Nanobody changes at a mixed polar and hydrophobic site on lactoylglutathione lyase

This site on lactoylglutathione lyase from Chloroflexota posed a problem of mixed chemistry. Flexible methionines and aromatic rings lay beside acidic side chains and exposed backbone, so a binder had to cover greasy surface without leaving polar groups unpartnered. All structures and binding outcomes here came from computation, not experiment.

The target sequence was: MSKRNVVHVEIPAANVDAAAKFYQGLFGWKIQPVPEMNYTMWEAADGTGGGIPEVNADNPAGQVLVYIASDDIEADLKKVEQLGGKVLHPKTEIPGMGWFGILKDPTGNVLGLYTSMNPDFNK

The starting nanobody, of 123 residues, was: QLQLVESGGGLVQAGGSLRLSCTASGFTYYMGWFRQGPGKEREFVASINWNFGRTNYADSVKGRFTISRDNAKNTLYLQMNSLKSEDTAVYYCAALPDIFYRKATRPGQFDYWGKGTRVTVSS

Predicted starting complex, target first:
């Protein structure tokens, strides 16, 4: 059974390099681009981490996207609809890693779900 | 398919040193060393994430072993100092490309494995 913990946090930025300097200066995060994925990652000293995507329609300014661990994204997204939320992105493969989904709660907050293809993830 | 090739194993006297290498054929996020002694289960030795350099060590090797990586060569290293007879084992390189992992120390968490390199420590 999933621990339902936070596994990744995306903080969108209009200027990724400027955001990296801001958070490096404020919190001392390690922040590095991953050229192979065209994606900038951050990590705190305890291993908590995430990414800094460029602002776009799916990652608008002001919308920090928290990913919650899920054992069954499709089942969770069905429950989202039953509980009065909306599905923004169905279960979608991340090649070589796992799957994600995106939901909106009844208040309008957007959260992500993540399932690793490795069954020992988060254990 | 990611391939991992270890080298540097051999025969060494107790108190001596060896340096193991593992070359990866492509991108990976987390890498680690595991070992399997005679009649024993495969056990964790050390791990390092690729982009941030955060390391973890088994208690039995802390202070004696140092894990490191050279990004330009896609190569993982294990510097083994003050070797003991109980360090005798086949040492395996392992890799995990999933960027959502924050700590990986168990064999089931790693997706790719090398064939191993034998280290024999004589008393």
């Amino acid at each position: 059974m999933s621990k339902r913990n936070v596994v990744h946090v995306e903080i969108p930025a209009a200027n990724v390099d400027a955001a990296a300097k801001f958070y490096q200066g404020l919190f001392g995060w390690k922040i590095q681009p991953v050229p192979e994925m065209n994606y900038t990652m951050w990590e705190a000293a305890d291993g908590t981490g995430g990414g800094i995507p460029e602002v776009n329609a799916d990652n608008p300014a002001g919308q920090v996207l928290v990913y919650i661990a899920s054992d069954d994204i499709e089942a969770d997204l069905k429950k989202v609809e039953q509980l009065g939320g909306k599905v923004l992105h169905p279960k979608t493969e991340i090649p070589g890693m796992g799957w994600f989904g995106i939901l909106k709660d009844p208040t309008g907050n957007v959260l992500g779900l993540y399932t690793s293809m490795n069954p020992d993830f988060n254990k | 398919q990611l391939q991992l090739v270890e080298s540097g194993g051999g025969l060494v006297q107790a108190g001596g040193s060896l340096r193991l290498s593992c070359t990866a054929s492509g991108f990976t996020y987390y890498m680690g060393w595991f070992r399997q002694g005679p009649g024993k289960e495969r056990e964790f030795v050390a791990s390092i994430n690729w982009n941030f350099g955060r390391t973890n060590y088994a208690d039995s090797v802390k202070g004696r072993f140092t894990i490191s990586r050279d990004n330009a060569k896609n190569t993982l290293y294990l510097q083994m100092n003050s070797l003991k007879s109980e360090d005798t084992a086949v040492y395996y390189c392992a890799a995990l490309p999933d960027i959502f992992y924050r700590k990986a120390t168990r064999p089931g968490q790693f997706d790719y494995w090398g064939k191993g390199t034998r280290v024999t420590v004589s008393s």

Residues were numbered sequentially along each chain, not by an antibody scheme. Each step changed the incumbent, the best design so far, and was compared with it.

Step 1 was F27K+F100P+D111Y. Binder Phe27 had rested on target Val34 and Glu36, Phe100 on target Val7, His8, Tyr67, Tyr114 and Phe121, and Asp111 had hydrogen-bonded to target Asn118. By the model's reckoning, the variant was a far weaker binder. No reliable placement emerged. Losing aromatic surface was a plausible cause, but the blame could not be divided.

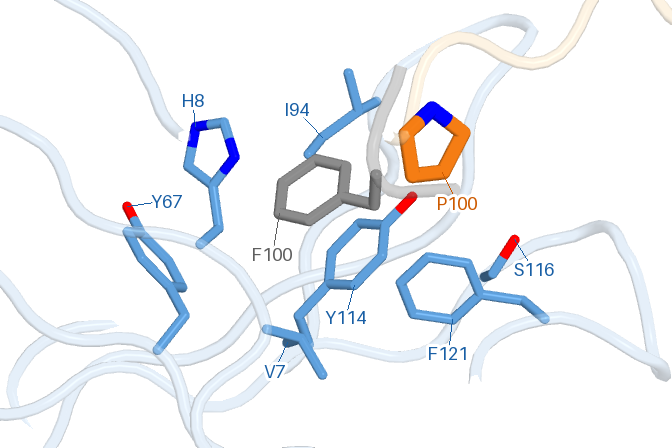
F100P is shown near target His8, Tyr67, Tyr114 and Phe121, with the old side chain gray, the new one orange and target residues blue. Only one of the repeated predictions is pictured each time, with dashes for its possible hydrogen bonds; the text goes by what most predictions agree on, which may be fewer bonds.

Step 2, F100I, changed only the ring that lay among target His8, Tyr67, Tyr114 and Phe121. Predicted binding was far weaker than the incumbent's. The complex was again uncertain, suggesting that a branched hydrophobic group could not replace a flat ring in this aromatic cluster.

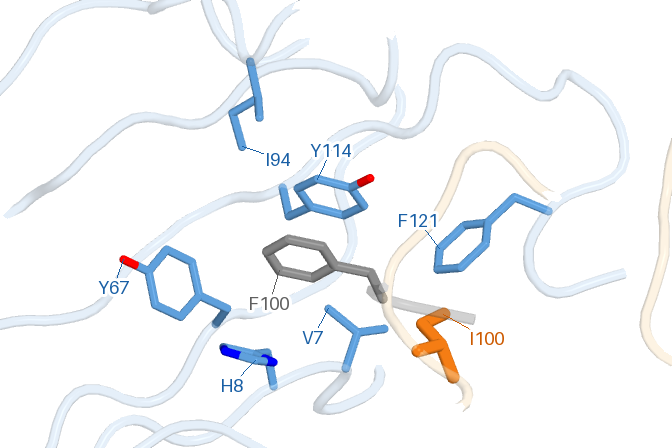
F100I is shown with target Val7, His8, Tyr67, Ile94, Tyr114 and Phe121.

Step 3, K103R, exchanged positive side chains at a position with no lasting target contact. The variant was expected to bind worse. It could not be placed with confidence, and the contacts offered no explanation.

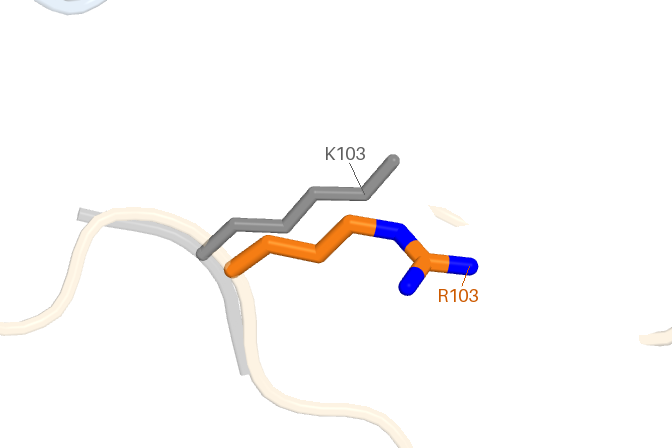
K103R is shown, with no target residue close enough to draw.

Step 4 was K103R+P107A+G108S. Of the old residues, only Gly108 had steadily engaged the target, through a backbone hydrogen bond to Asn118. The model rated the variant a stronger binder, and it became the incumbent. Ser108 kept that bond, and also touched and hydrogen-bonded to target Asp120, while binder Arg102 lost its bond to target His8. Arg103 and Ala107 made no lasting contact. A small hydroxyl suited a neighbouring carboxylate, but the serine's contribution was not isolated.

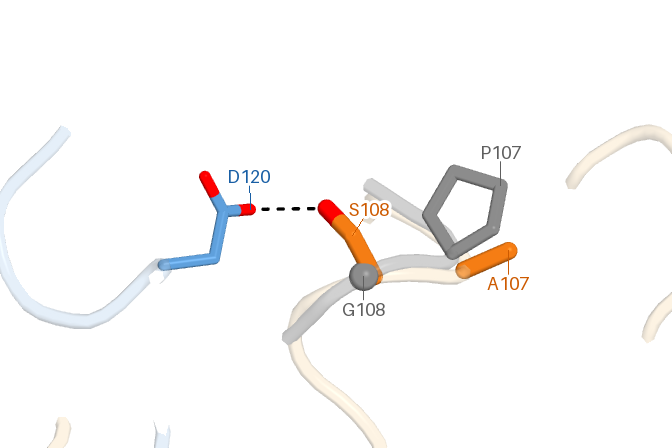
G108S and P107A are shown with target Asp120.

Step 5, Y101R, replaced a tyrosine that lay against target Phe121 and hydrogen-bonded to its backbone. Computed binding fell below the incumbent's. Arginine kept both interactions, although binder Asn51 lost its backbone bond to target Gln32. The local contacts did not explain the decline.

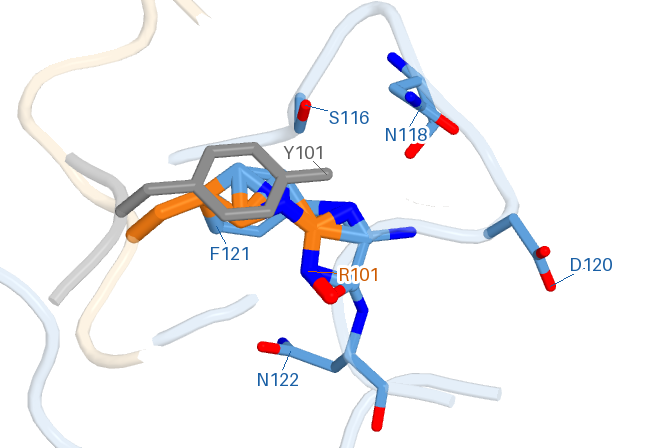
Y101R is shown with target Asn118, Asp120 and Phe121.

Step 6, N51V, changed an asparagine that touched target Gln32 and bonded to it through the backbone. This variant was predicted to bind better and was carried forward. Val51 packed against target Gln32 and Val34. The added nonpolar contact probably outweighed losing the backbone bond, binder Asn49's bond to target Glu43, and binder Phe100's contact with target Val7.

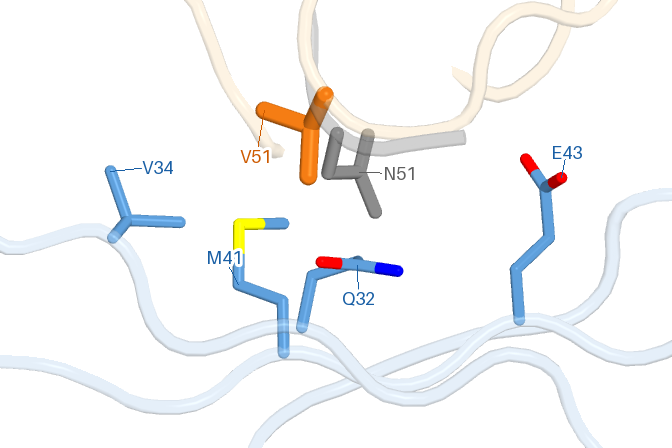
N51V is shown with target Gln32, Val34, Met41 and Glu43.

Step 7 was I99P+R103G+A107R. Ile99 had nestled against target Met37, Tyr39, Met41 and Met97, while the other two had no steady partners. By the model's reckoning, this was a far weaker binder. Pro99 reached only Met41 and Met97, and Gly103 and Arg107 stayed unengaged. Poorer coverage of the hydrophobic patch may have mattered, as may altered loop flexibility.

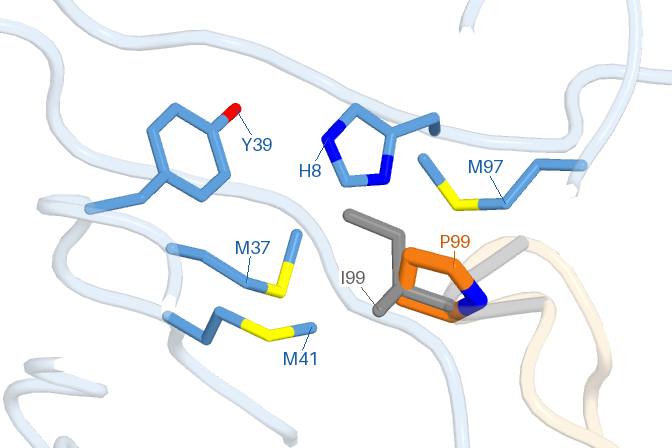
I99P is shown with target Met37, Tyr39, Met41 and Met97.

Step 8, I99L, put an isomer in place of the isoleucine on that same patch. Predicted binding was far weaker. Leu99 retained the methionines but lost target Tyr39. Because leucine branches farther from the backbone, the result suggested that shape mattered here beyond hydrophobicity.

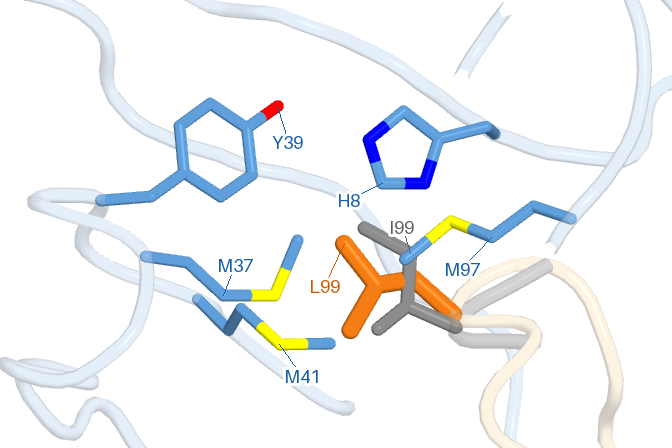
I99L is shown with target Met37, Tyr39, Met41 and Met97.

Step 9, L96T, changed a leucine with no persistent target contact. The variant was expected to bind better and became the incumbent. Thr96 had no steady partner either, but binder Arg102 left target Gly49 and gained a salt bridge to target Asp46 and a hydrogen bond to its backbone. The benefit was probably indirect, through the way the binder's loop presented that arginine.

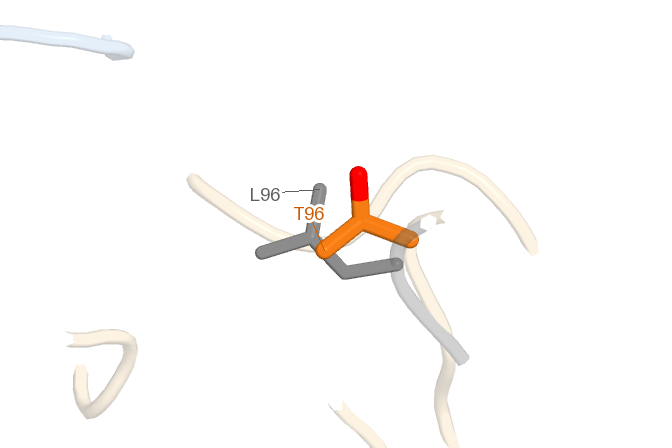
L96T is shown, with no target residue close enough to draw.

Step 10, I99T, returned to the isoleucine covering target Met37, Tyr39, Met41 and Met97. The model judged the variant a weaker binder. Thr99 touched only Met37 and Met41. Threonine kept isoleucine's branching near the backbone but was probably too short and polar to span the patch. Like proline and leucine, it missed Tyr39.

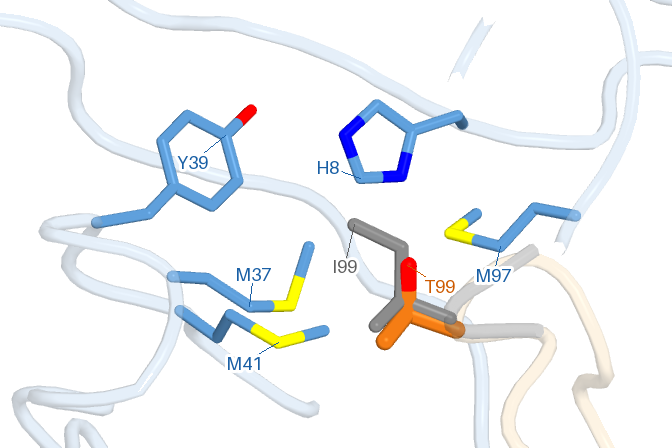
I99T is shown with target Met37, Tyr39, Met41 and Met97.

Step 11 was Y101F+S108T+F110L. Tyr101 had leaned on target Phe121, Ser108 had engaged target Asn118 and Asp120, and Phe110 had grazed Asn118. Computed binding was weaker than the incumbent's. The replacements preserved those contacts, and Thr108 hydrogen-bonded to Asp120. Elsewhere, binder Phe100 lost target Met97 and binder Arg102 lost its salt bridge, suggesting a loop disturbance that could not be assigned to any one change.

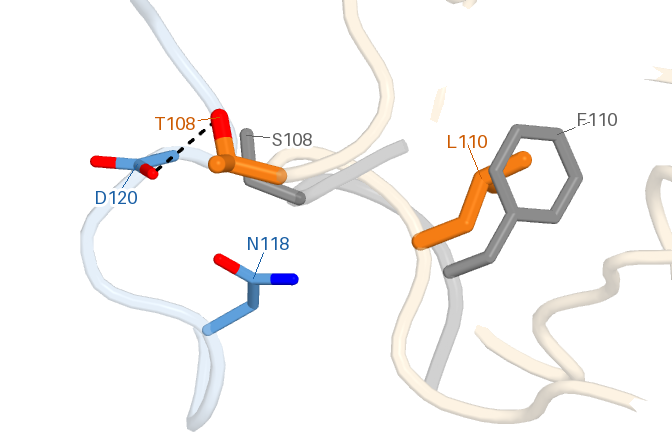
S108T and F110L are shown with target Asn118 and Asp120.

Step 12, F110V, changed only the ring that grazed target Asn118. The variant was predicted to bind worse. Val110 still brushed Asn118, but binder Phe100 traded target Phe121 for Val7, and binder Arg102 lost its hold on target Asp46. Restored hydrogen bonds at binder positions 49 and 51 apparently did not compensate. Phe110 may have supported the loop from within the nanobody.

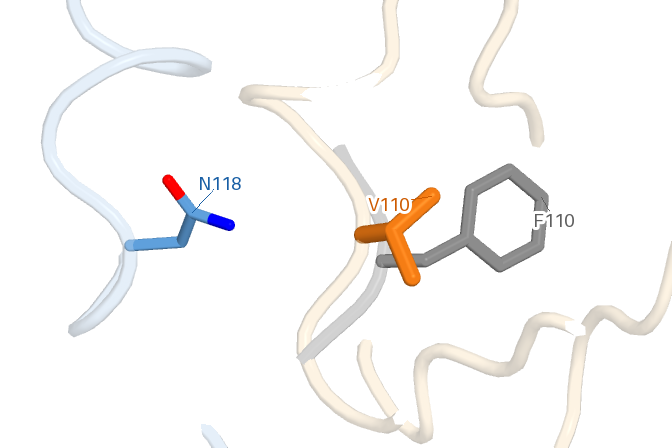
F110V is shown with target Asn118.

Step 13, Y29L, replaced a tyrosine resting on target Met41. By the model's reckoning, the variant was a weaker binder. Leu29 scarcely reached Met41, and binder Arg102 lost its bonds to target Asp46. Aromatic faces pack well against methionine sulfur, which leucine probably could not imitate.

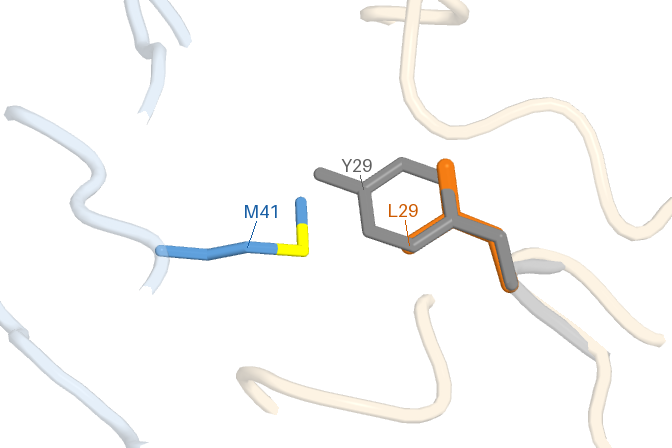
Y29L is shown with target Met41.

Step 14, Y29D, put a short acid in place of the same ring on target Met41. Predicted binding dropped far below the incumbent's. Asp29 had no stable contact, and despite some gains elsewhere, binder Phe52, Asp98 and Phe100 lost packing against target Gln32, Tyr114 and Tyr67, respectively. A carboxylate was presumably ill suited to covering methionine.

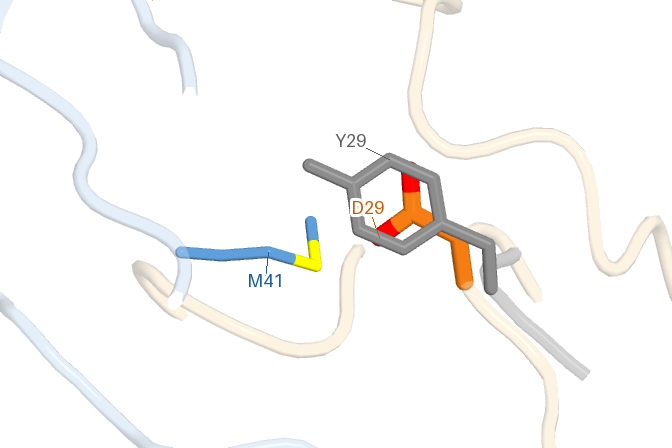
Y29D is shown with target Met41.

Step 15, Y29I, exchanged that tyrosine on target Met41 for a branched hydrophobe. The variant was expected to bind far worse. Ile29 only skimmed Met41, and binder Arg102 again lost target Asp46. This pointed to a need for the ring's reach, although the contacts did not explain why isoleucine fared worse than leucine.

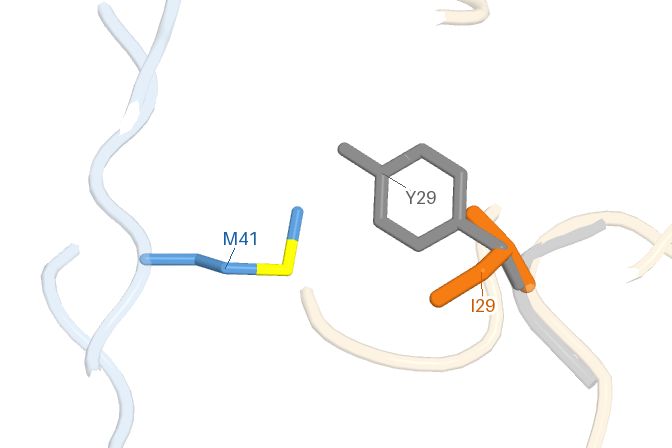
Y29I is shown with target Met41.

Step 16, F52K, replaced a residue that spread over target Lys30, Gln32, Met41, Trp42 and Glu43 and made a backbone bond to Lys30. The model rated the variant about as good a binder as the incumbent, which was retained. Lys52 merely brushed Lys30, and binder Arg54 lost its salt bridge to target Glu43. New hydrogen bonds may have compensated, running from binder Tyr29 and Asn49 to Glu43 and from binder Trp50 to the backbone of target Pro33.

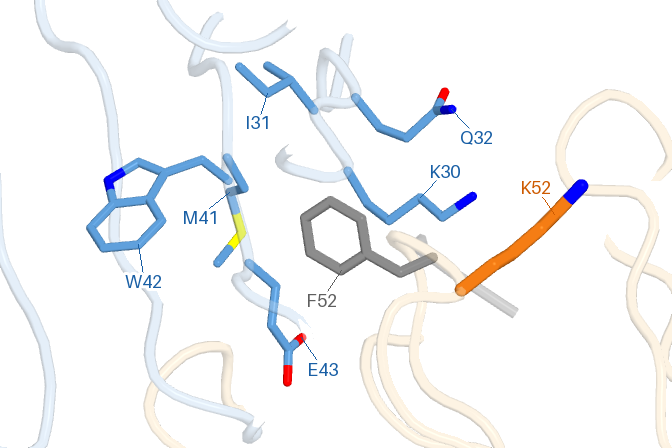
F52K is shown with target Lys30, Gln32, Met41, Trp42 and Glu43.

Step 17, F100Q, replaced the ring then lying against target His8, Tyr67, Ile94, Met97, Tyr114 and Phe121. Computed binding was far weaker. Gln100 touched target Val7, His8, Tyr114 and Phe121 and hydrogen-bonded to Tyr114, but missed Tyr67, Ile94 and Met97. The polar bond apparently could not repay the lost aromatic packing.

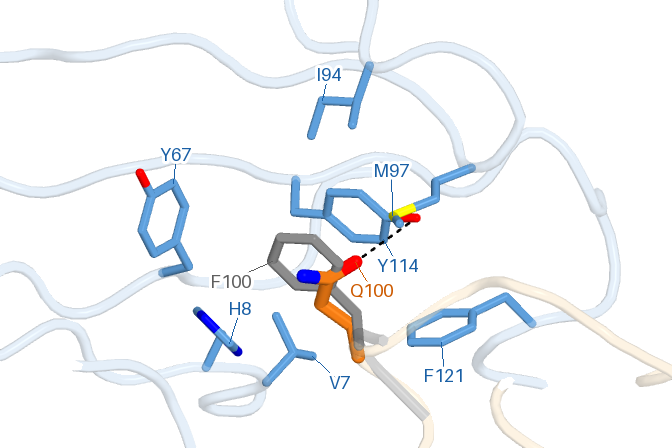
F100Q is shown with target His8, Tyr67, Ile94, Met97, Tyr114 and Phe121.

The best design was the incumbent from step 9, carrying N51V+L96T+K103R+P107A+G108S. It was predicted to bind far better than the start, with a confidently modelled interface.

Its sequence was: QLQLVESGGGLVQAGGSLRLSCTASGFTYYMGWFRQGPGKEREFVASINWVFGRTNYADSVKGRFTISRDNAKNTLYLQMNSLKSEDTAVYYCAATPDIFYRRATRASQFDYWGKGTRVTVSS

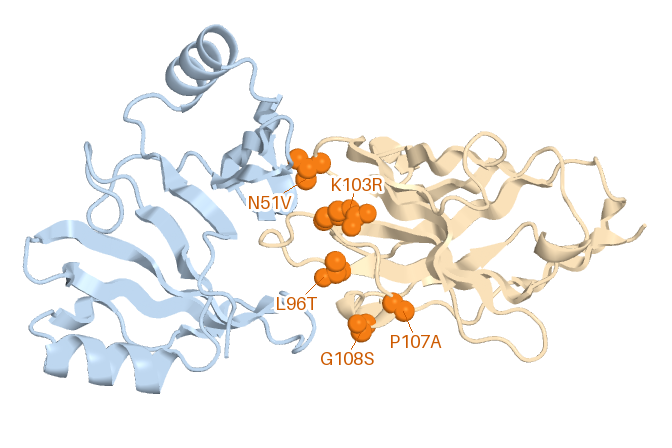
The whole final complex is shown with the target pale blue, the binder pale orange and side chains that differ from the start as orange spheres.

The predictions favored an interface carried by three closely fitted binder side chains: a phenylalanine at 100 in the target's aromatic cluster, an isoleucine at 99 spanning the target's methionines and Tyr39, and a tyrosine at 29 over target Met41. Around these, they favored a small hydrophobe at 51 beside target Val34, and Arg102 paired with target Asp46, apparently helped by Thr96. Ser108 beside target Asp120 belonged to a favorable combination. Binder Asp98 bonded to target Tyr114 and Ser116, but its importance went untested, while position 52 tolerated lysine despite the original ring's broad contact.

The predictions argued against nonaromatic replacements at 29 and 100, even conservative swaps at 99, and arginine at 101. They also disfavored shrinking binder Phe110, which seemed to matter despite hardly touching the target.